# Building a nanobody around thioredoxin's exposed tryptophan

Just before the Cys-Gly-Tyr-Cys active-site motif of this thioredoxin sits a tryptophan, whose broad, flat ring gives a binder a large surface to rest against. The nanobody variants below were all modelled against that site. Every structure and binding effect described here was computed, and none was measured.

Target thioredoxin: MMAPITGTANIDKVLTEGDVILGFSAPWCGYCRRLRPMVEKLSGEIETPIYGINVDEDEEIAKRYEVETIPTLIYFHEGKPVNRIIGYGNVGYNDLKSFVEKASQ

Starting nanobody: EVQLVESGGGLVQPGRSLTLSCAASGFLALYPEVGWYRQAPGKQRELVAAIYFGETNYADSVKGRFTISRDNAKNSIYLQMNSLRPEDTALYYCAAANFQRGRKAYWGQGTQVTVSS

A model of the two together, with the target as the first chain:
């Protein structure tokens, strides 16, 4: 289950607690809403926590990690981004799985 | 880039209706995501209604009372607000985005809606 997270301090804290995936989205973003059920499925199948960030509420975090479009997921290892996937268009569940598998190598 | 200007706000009694309009300075058709947000004093801004790719979404608190629409030929976004309640009092903003091309959304400056006896 993808948990919402807001606030720079909360986000910085989870980045120190092991591998984590941050998903950047907005509630009125068409492709974000299409992708959400696939991210929820992935979340139930992996140990790495996935947190959802609303870019309307947390623009500074989106800037920090150079998130130029949404939806975007970034895999963090030791507080650093090690992989990302831009989830618009025809991105599917297998693309999300591959994104995680490559980052965890 | 687009500039957005809201109009149609005002003071109304509970149970009455208002129509908000949002005029865009440019080709609104370039922006698949449009919406209305509101912010009451001391509260966070909340999504009220949105259109994305021909689908609509409404906050639970306004379902059945509010209707969002867009008219690309008139470069306009509308919010029909029926059965207004005091808790609908807020500054209402329209917004437009093309999230495939950039995470930046474009916002109007807002129009005040006050629902009071």
């Amino acid at each position: 289950m993808m948990a919402p997270i807001t606030g720079t301090a909360n986000i910085d804290k989870v980045l120190t607690e092991g591998d984590v995936i941050l998903g950047f989205s907005a509630p009125w973003c068409g492709y974000c809403r299409r992708l959400r059920p696939m991210v929820e499925k992935l979340s139930g199948e992996i140990e790495t926590p996935i947190y959802g960030i609303n870019v309307d509420e947390d623009e500074e975090i989106a800037k920090r990690y150079e998130v130029e479009t949404i939806p975007t997921l970034i895999y963090f290892h030791e507080g650093k981004p090690v992989n990302r996937i831009i989830g618009y268009g025809n991105v599917g569940y297998n693309d999300l799985k591959s994104f995680v598998e490559k980052a965890s190598q | 880039e687009v500039q957005l200007v809201e109009s149609g706000g005002g003071l109304v009694q509970p149970g009455r209706s208002l129509t908000l309009s949002c005029a865009a300075s440019g080709f609104l058709a370039l922006y698949p995501e449009v919406g209305w947000y509101r912010q009451a004093p001391g509260k966070q801004r909340e999504l009220v209604a949105a259109i994305y790719f021909g689908e609509t979404n409404y906050a639970d608190s306004v379902k059945g009372r509010f209707t969002i629409s867009r008219d690309n030929a008139k470069n306009s976004i509308y919010l029909q607000m029926n059965s207004l309640r005091p808790e609908d009092t807020a500054l209402y903003y329209c917004a437009a985005a093309n999230f495939q091309r950039g995470r930046k959304a474009y916002w109007g400056q807002g129009t005040q809606v006050t629902v009071s006896s």

Numbering runs sequentially along each chain rather than following an antibody scheme. In the starting model, target Trp28 was surrounded by the nanobody's framework and all three of its binding loops (CDR1 to CDR3). Each substitution was made in the current lead, the best nanobody so far.

## 1. Glu33Tyr

Binder Glu33, in CDR1, lay against target Trp28 and Cys29 and hydrogen-bonded to the backbone of Gly30. With tyrosine there, predicted affinity fell sharply. The variant could not be placed reliably, but a rigid ring may be a poor stand-in for a flexible polar side chain so near the target's backbone.

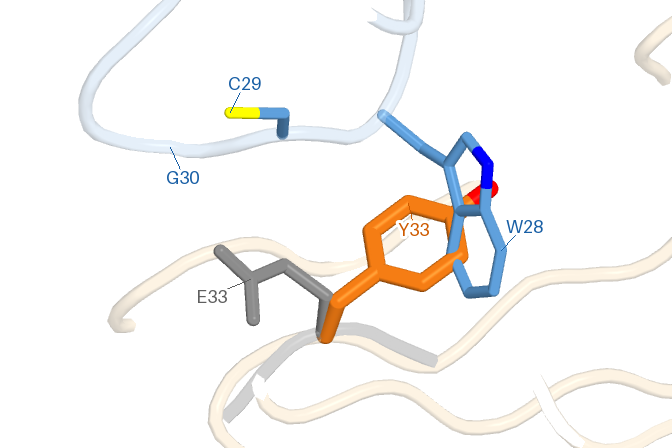
Glu33Tyr overlaid on the earlier pose, with the old side chain gray, the new one orange, and target Trp28, Cys29 and Gly30 blue. In every panel, a dashed line is a polar contact in that particular model; the description keeps to bonds found in a majority of the models.

## 2. Tyr52Phe

In CDR2, Tyr52 touched target Trp28, Gly30 and Arg33, hydrogen-bonding to the arginine. Phenylalanine, which lacks only the hydroxyl, brought a large predicted loss. No dependable binding geometry emerged, though so small a chemical change suggests that the hydroxyl helped anchor the starting design.

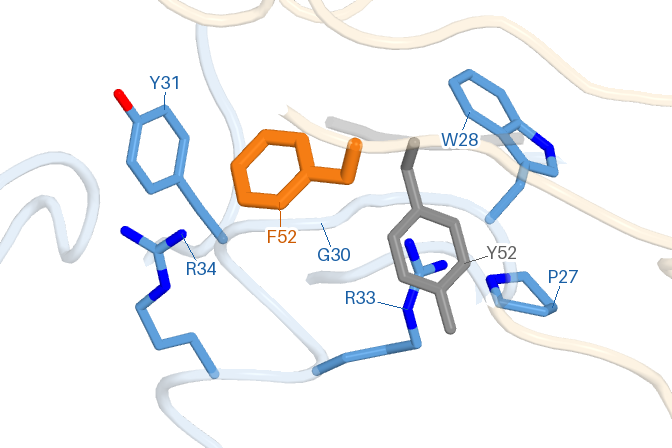
Tyr52Phe near target Trp28, Gly30, Tyr31 and Arg33.

## 3. Tyr52Leu

Leucine at the same position removed both the aromatic ring and the hydroxyl near target Arg33. Predicted affinity was lower than the lead's, and the pose was again uncertain. The missing hydroxyl could account for both results, but not for leucine's milder penalty.

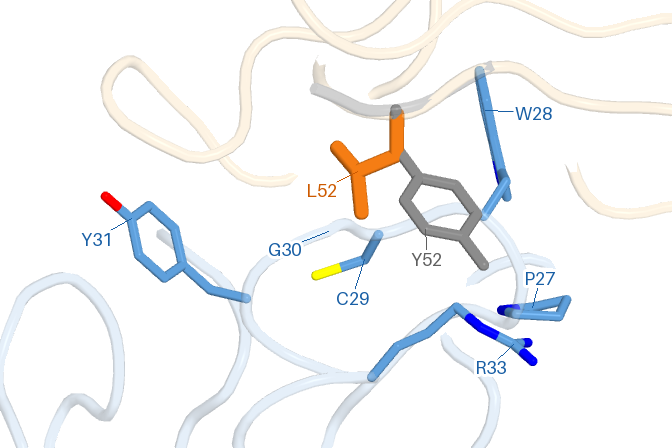
Tyr52Leu overlaid on the earlier pose, near target Trp28, Gly30 and Arg33.

## 4. Ala97Asp

The methyl group of Ala97, in CDR3, rested on target Trp28. Aspartate was computed to be strongly unfavorable. There was no trustworthy pose to inspect, but a carboxylate pressed against the ring would probably give up water without finding a charged partner.

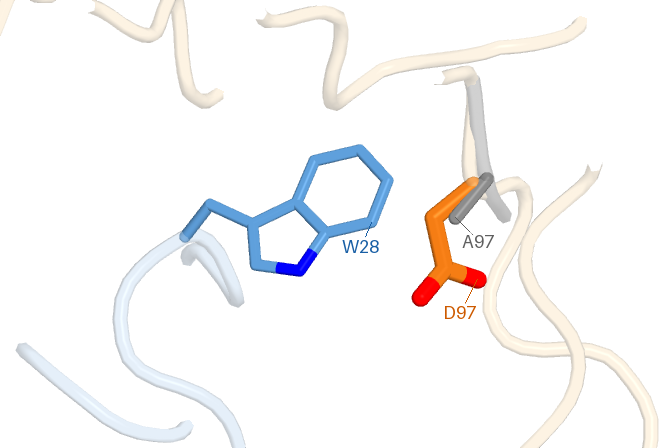
Ala97Asp overlaid on the earlier pose, beside target Trp28.

## 5. Gln100Ile

Gln100 of CDR3 leaned on target Tyr31 and Tyr88. When it became isoleucine, the modelled interface deteriorated badly. The binder's placement was left in doubt, so one can only suspect that a branched, nonpolar side chain suited this spot less than a flexible amide.

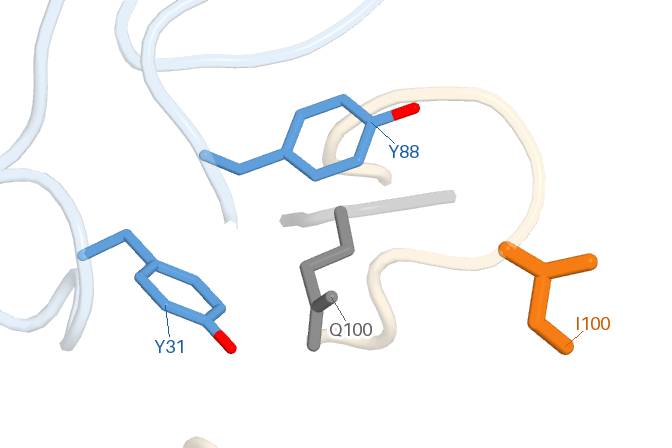
Gln100Ile overlaid on the earlier pose, with target Tyr31 and Tyr88.

## 6. Ala95Arg

Ala95, at the base of CDR3, also touched target Trp28. Arginine there caused a steep fall in predicted affinity. The model settled on no reliable arrangement, plausibly because a long, charged side chain intruded on the tryptophan's space.

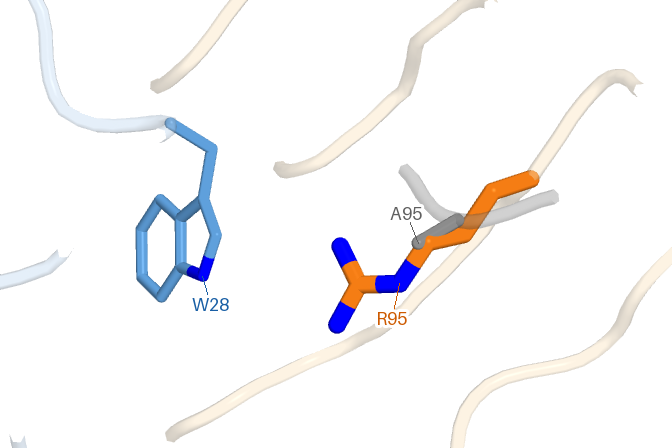
Ala95Arg beside target Trp28.

## 7. Asn57Glu

Asn57, in CDR2, only grazed target Pro27 and Arg33. Glutamate gave a predicted gain, and this variant replaced the starting design as the current lead.

Glu57 lay along target Arg33 and formed a salt bridge with it, a pairing of opposite charges that likely drove the gain. The whole binder also shifted. Framework residues Tyr37 and Leu47 now reached target Arg33, and Tyr37 bonded to the backbone of target Trp28 while giving up its earlier hydrogen bonds to Trp28 and Asp56. Binder Glu33 moved off the tryptophan.

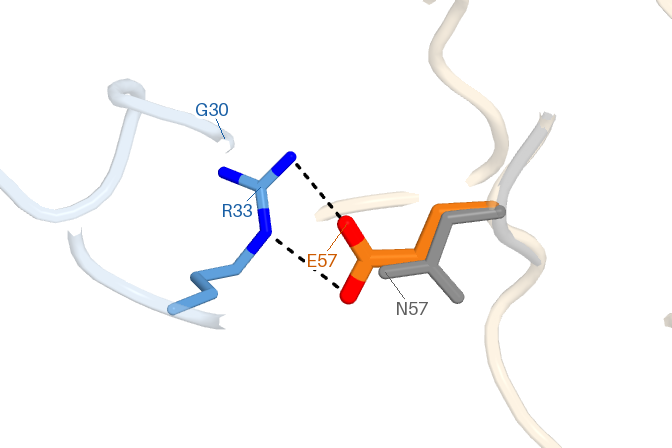
Asn57Glu with target Gly30 and Arg33, the old binder overlaid on the new pose.

## 8. Phe99Ser

Phe99, in CDR3, contacted target Trp28, Cys29, Ile70 and Tyr88. With the much smaller serine, predicted affinity rose sharply, and the substitution was carried forward alongside Glu57.

Ser99 still touched target Trp28 and Ile70, and both its backbone and its side chain hydrogen-bonded to the Ile70 backbone. Binder Gln100 and Gly102 gained bonds to the backbones of target Ile70 and Glu68, respectively. Removing the ring probably let CDR3 settle along this stretch of main chain.

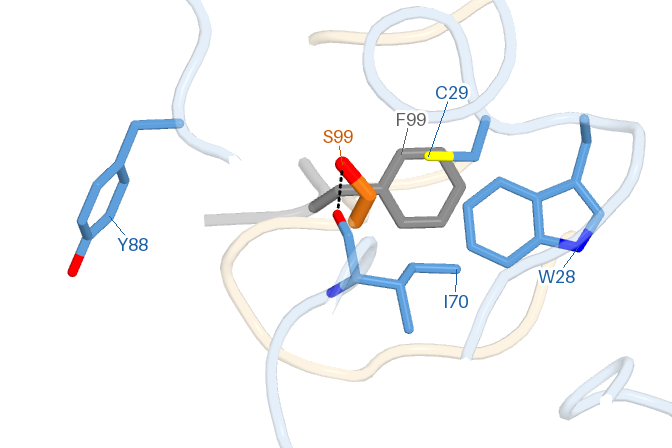
Phe99Ser among target Trp28, Cys29, Ile70 and Tyr88.

## 9. Ala97Val

In the new lead, binder Ala97 still sat on target Trp28. Valine, slightly larger and uncharged, produced a large predicted loss. It kept that contact, but binder Ser99 came off the ring and Gln100 lost its bond to target Ile70. Together with the aspartate result, this suggests that size itself was limiting.

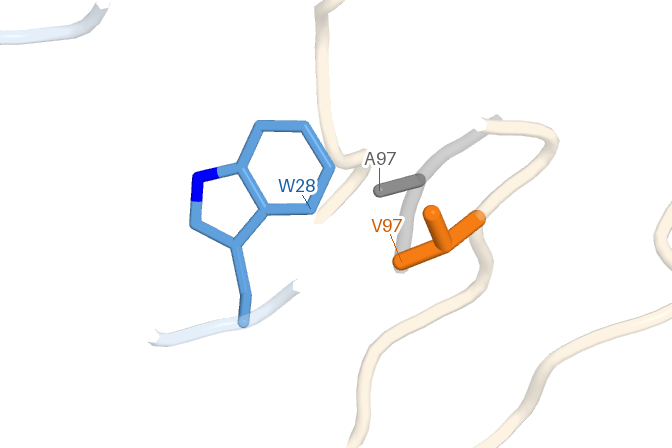
Ala97Val beside target Trp28.

## 10. Glu55Asp

Glu55, in CDR2, formed a salt bridge with target Arg34. Shortening it to aspartate left predicted affinity about the same, and the lead kept glutamate. The bridge survived, so either acid apparently had enough reach.

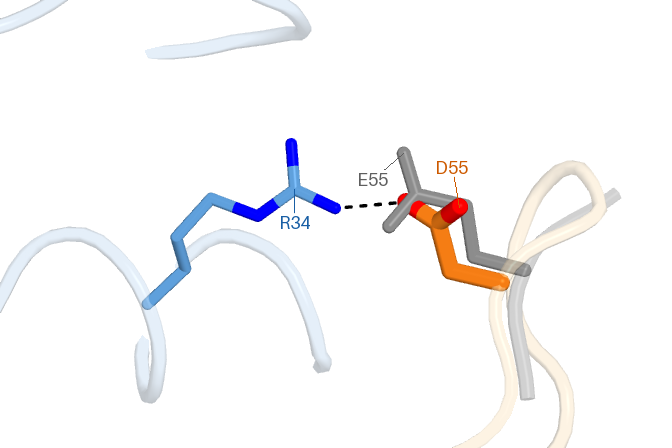
Glu55Asp facing target Arg34.

## 11. Ala50Ile

Ala50 of CDR2 made only glancing contact with target Arg33. Isoleucine was computed to be highly unfavorable. It pressed against target Trp28 and Arg33, and some new contacts appeared elsewhere, but binder Tyr37 and Leu47 lost their hold on the arginine. The added bulk seems to have disrupted a better arrangement.

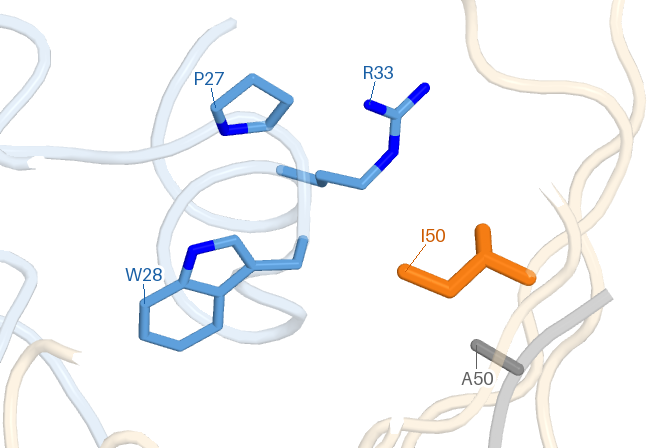
Ala50Ile near target Pro27, Trp28 and Arg33.

## 12. Arg101Gly

Arg101, in CDR3, just brushed target Glu68. Removing its side chain made little difference to predicted affinity, and the change was not kept. Glycine only skimmed target Glu68 and Thr69, consistent with a peripheral position.

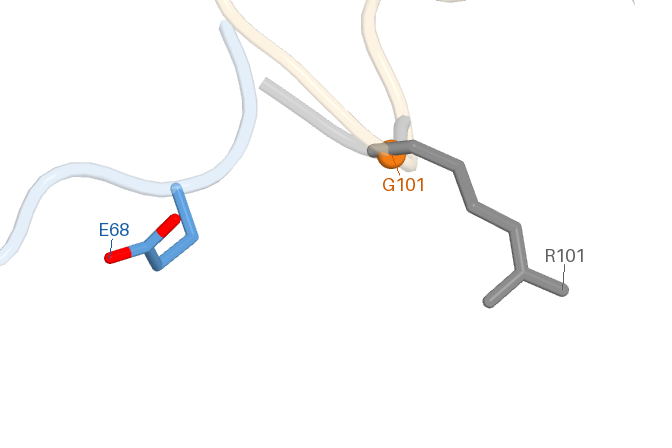
Arg101Gly near target Glu68.

## 13. Lys104His

Lys104 of CDR3 was in marginal contact with target Trp28. Histidine was computed to be roughly neutral, so lysine stayed. His104 hydrogen-bonded to target Glu59, and binder Arg103 gained a salt bridge with the same residue. These polar contacts may have been worth little more than the bonds to water they replaced.

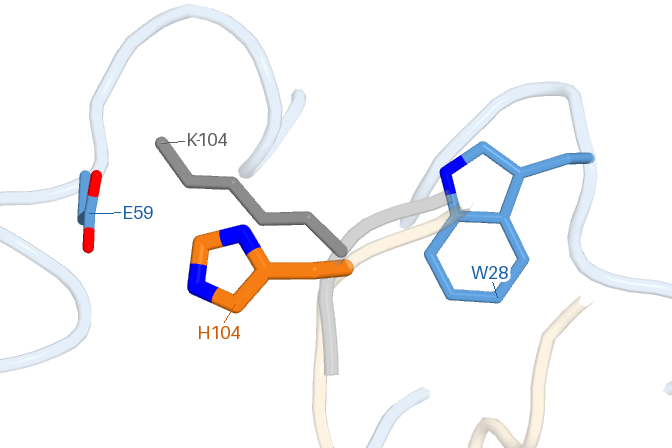
Lys104His with target Trp28 and Glu59.

## 14. Ala97Leu

This variant put leucine where binder Ala97 met target Trp28. Predicted affinity was far lower. Leucine reached the tryptophan, but binder Ser99 lost both its contact with the ring and its hydrogen bonds to target Ile70. As with valine, extra volume probably pushed CDR3 out of position.

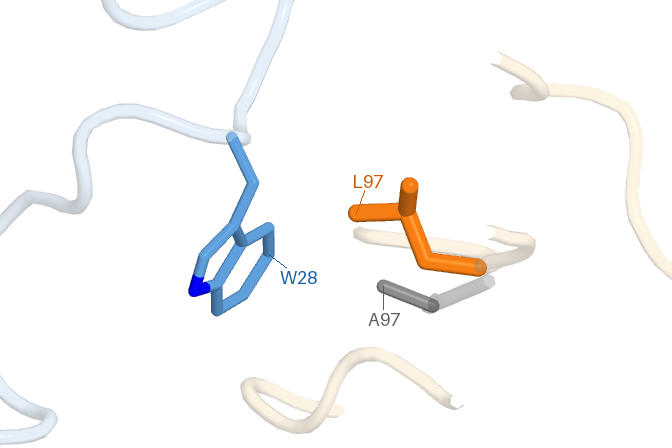
Ala97Leu beside target Trp28.

## 15. Ala105Trp

Ala105 was another small CDR3 residue lying against target Trp28. With tryptophan in its place, the modelled interface deteriorated severely. The new ring touched target Trp28 and Cys29, and binder Arg103 gained contacts. However, binder Ala97 and Ser99 parted from Trp28, and Ser99 lost its backbone pairing with target Ile70. The large ring likely displaced its neighbors.

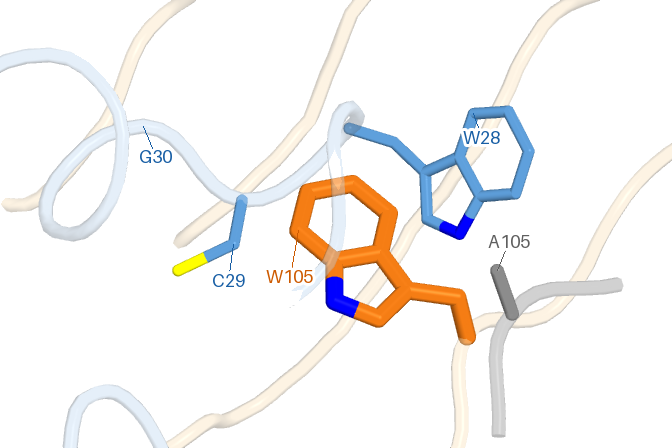
Ala105Trp near target Trp28, Cys29 and Gly30.

## 16. Arg103Leu

Arg103, in CDR3, had formed a salt bridge with target Glu59 in the starting design, but in the current lead it merely grazed target Trp28. Leucine raised predicted affinity and was kept. It nestled against target Val55, Glu68, Thr69 and Ile70. Covering this partly nonpolar patch apparently outweighed the loss of the backbone bond between binder Gly102 and target Glu68.

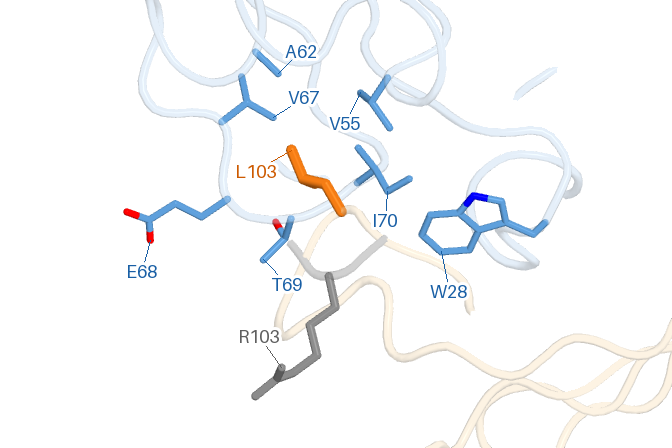
Arg103Leu among target residues including Val55, Glu68, Thr69 and Ile70.

## The final design

The best design combined Asn57Glu + Phe99Ser + Arg103Leu. Its predicted affinity was far higher than the starting nanobody's, and its interface was modelled with confidence.

Final nanobody: EVQLVESGGGLVQPGRSLTLSCAASGFLALYPEVGWYRQAPGKQRELVAAIYFGETEYADSVKGRFTISRDNAKNSIYLQMNSLRPEDTALYYCAAANSQRGLKAYWGQGTQVTVSS

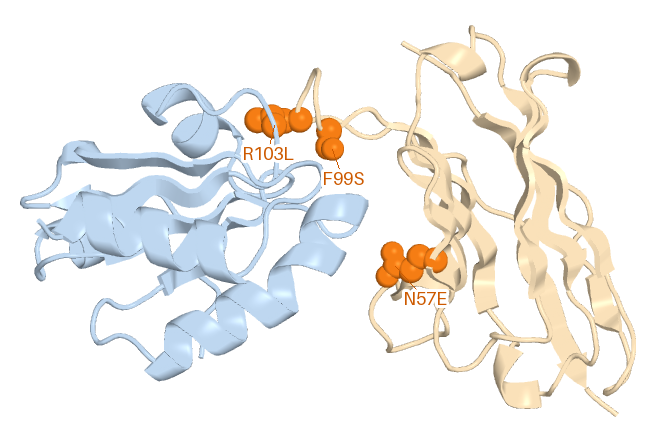
The final complex, with the target pale blue, the binder pale orange, and the side chains of binder Glu57, Ser99 and Leu103 as orange spheres.

## What this thioredoxin wants from a binder

The predictions favor a close fit around target Trp28, with small binder residues (Ala97, Ser99 and Ala105) alongside the framework aromatics Tyr37 and Trp107. They also favor a CDR3 that hydrogen-bonds to the backbone of target Ile70 through the polar Ser99 and Gln100, while the nonpolar Leu103 covers the patch by target Val55.

Near target Arg33, the models prefer an acid at binder position 57. They also favor keeping binder Glu33 and Tyr52 beside target Gly30. Binder positions 55, 101 and 104 each tolerated the one alternative tried.

The main thing to avoid is added bulk around the tryptophan. Every enlargement of binder Ala50, Ala95, Ala97 or Ala105, charged or not, brought a large predicted loss, even when the new side chain made contacts of its own.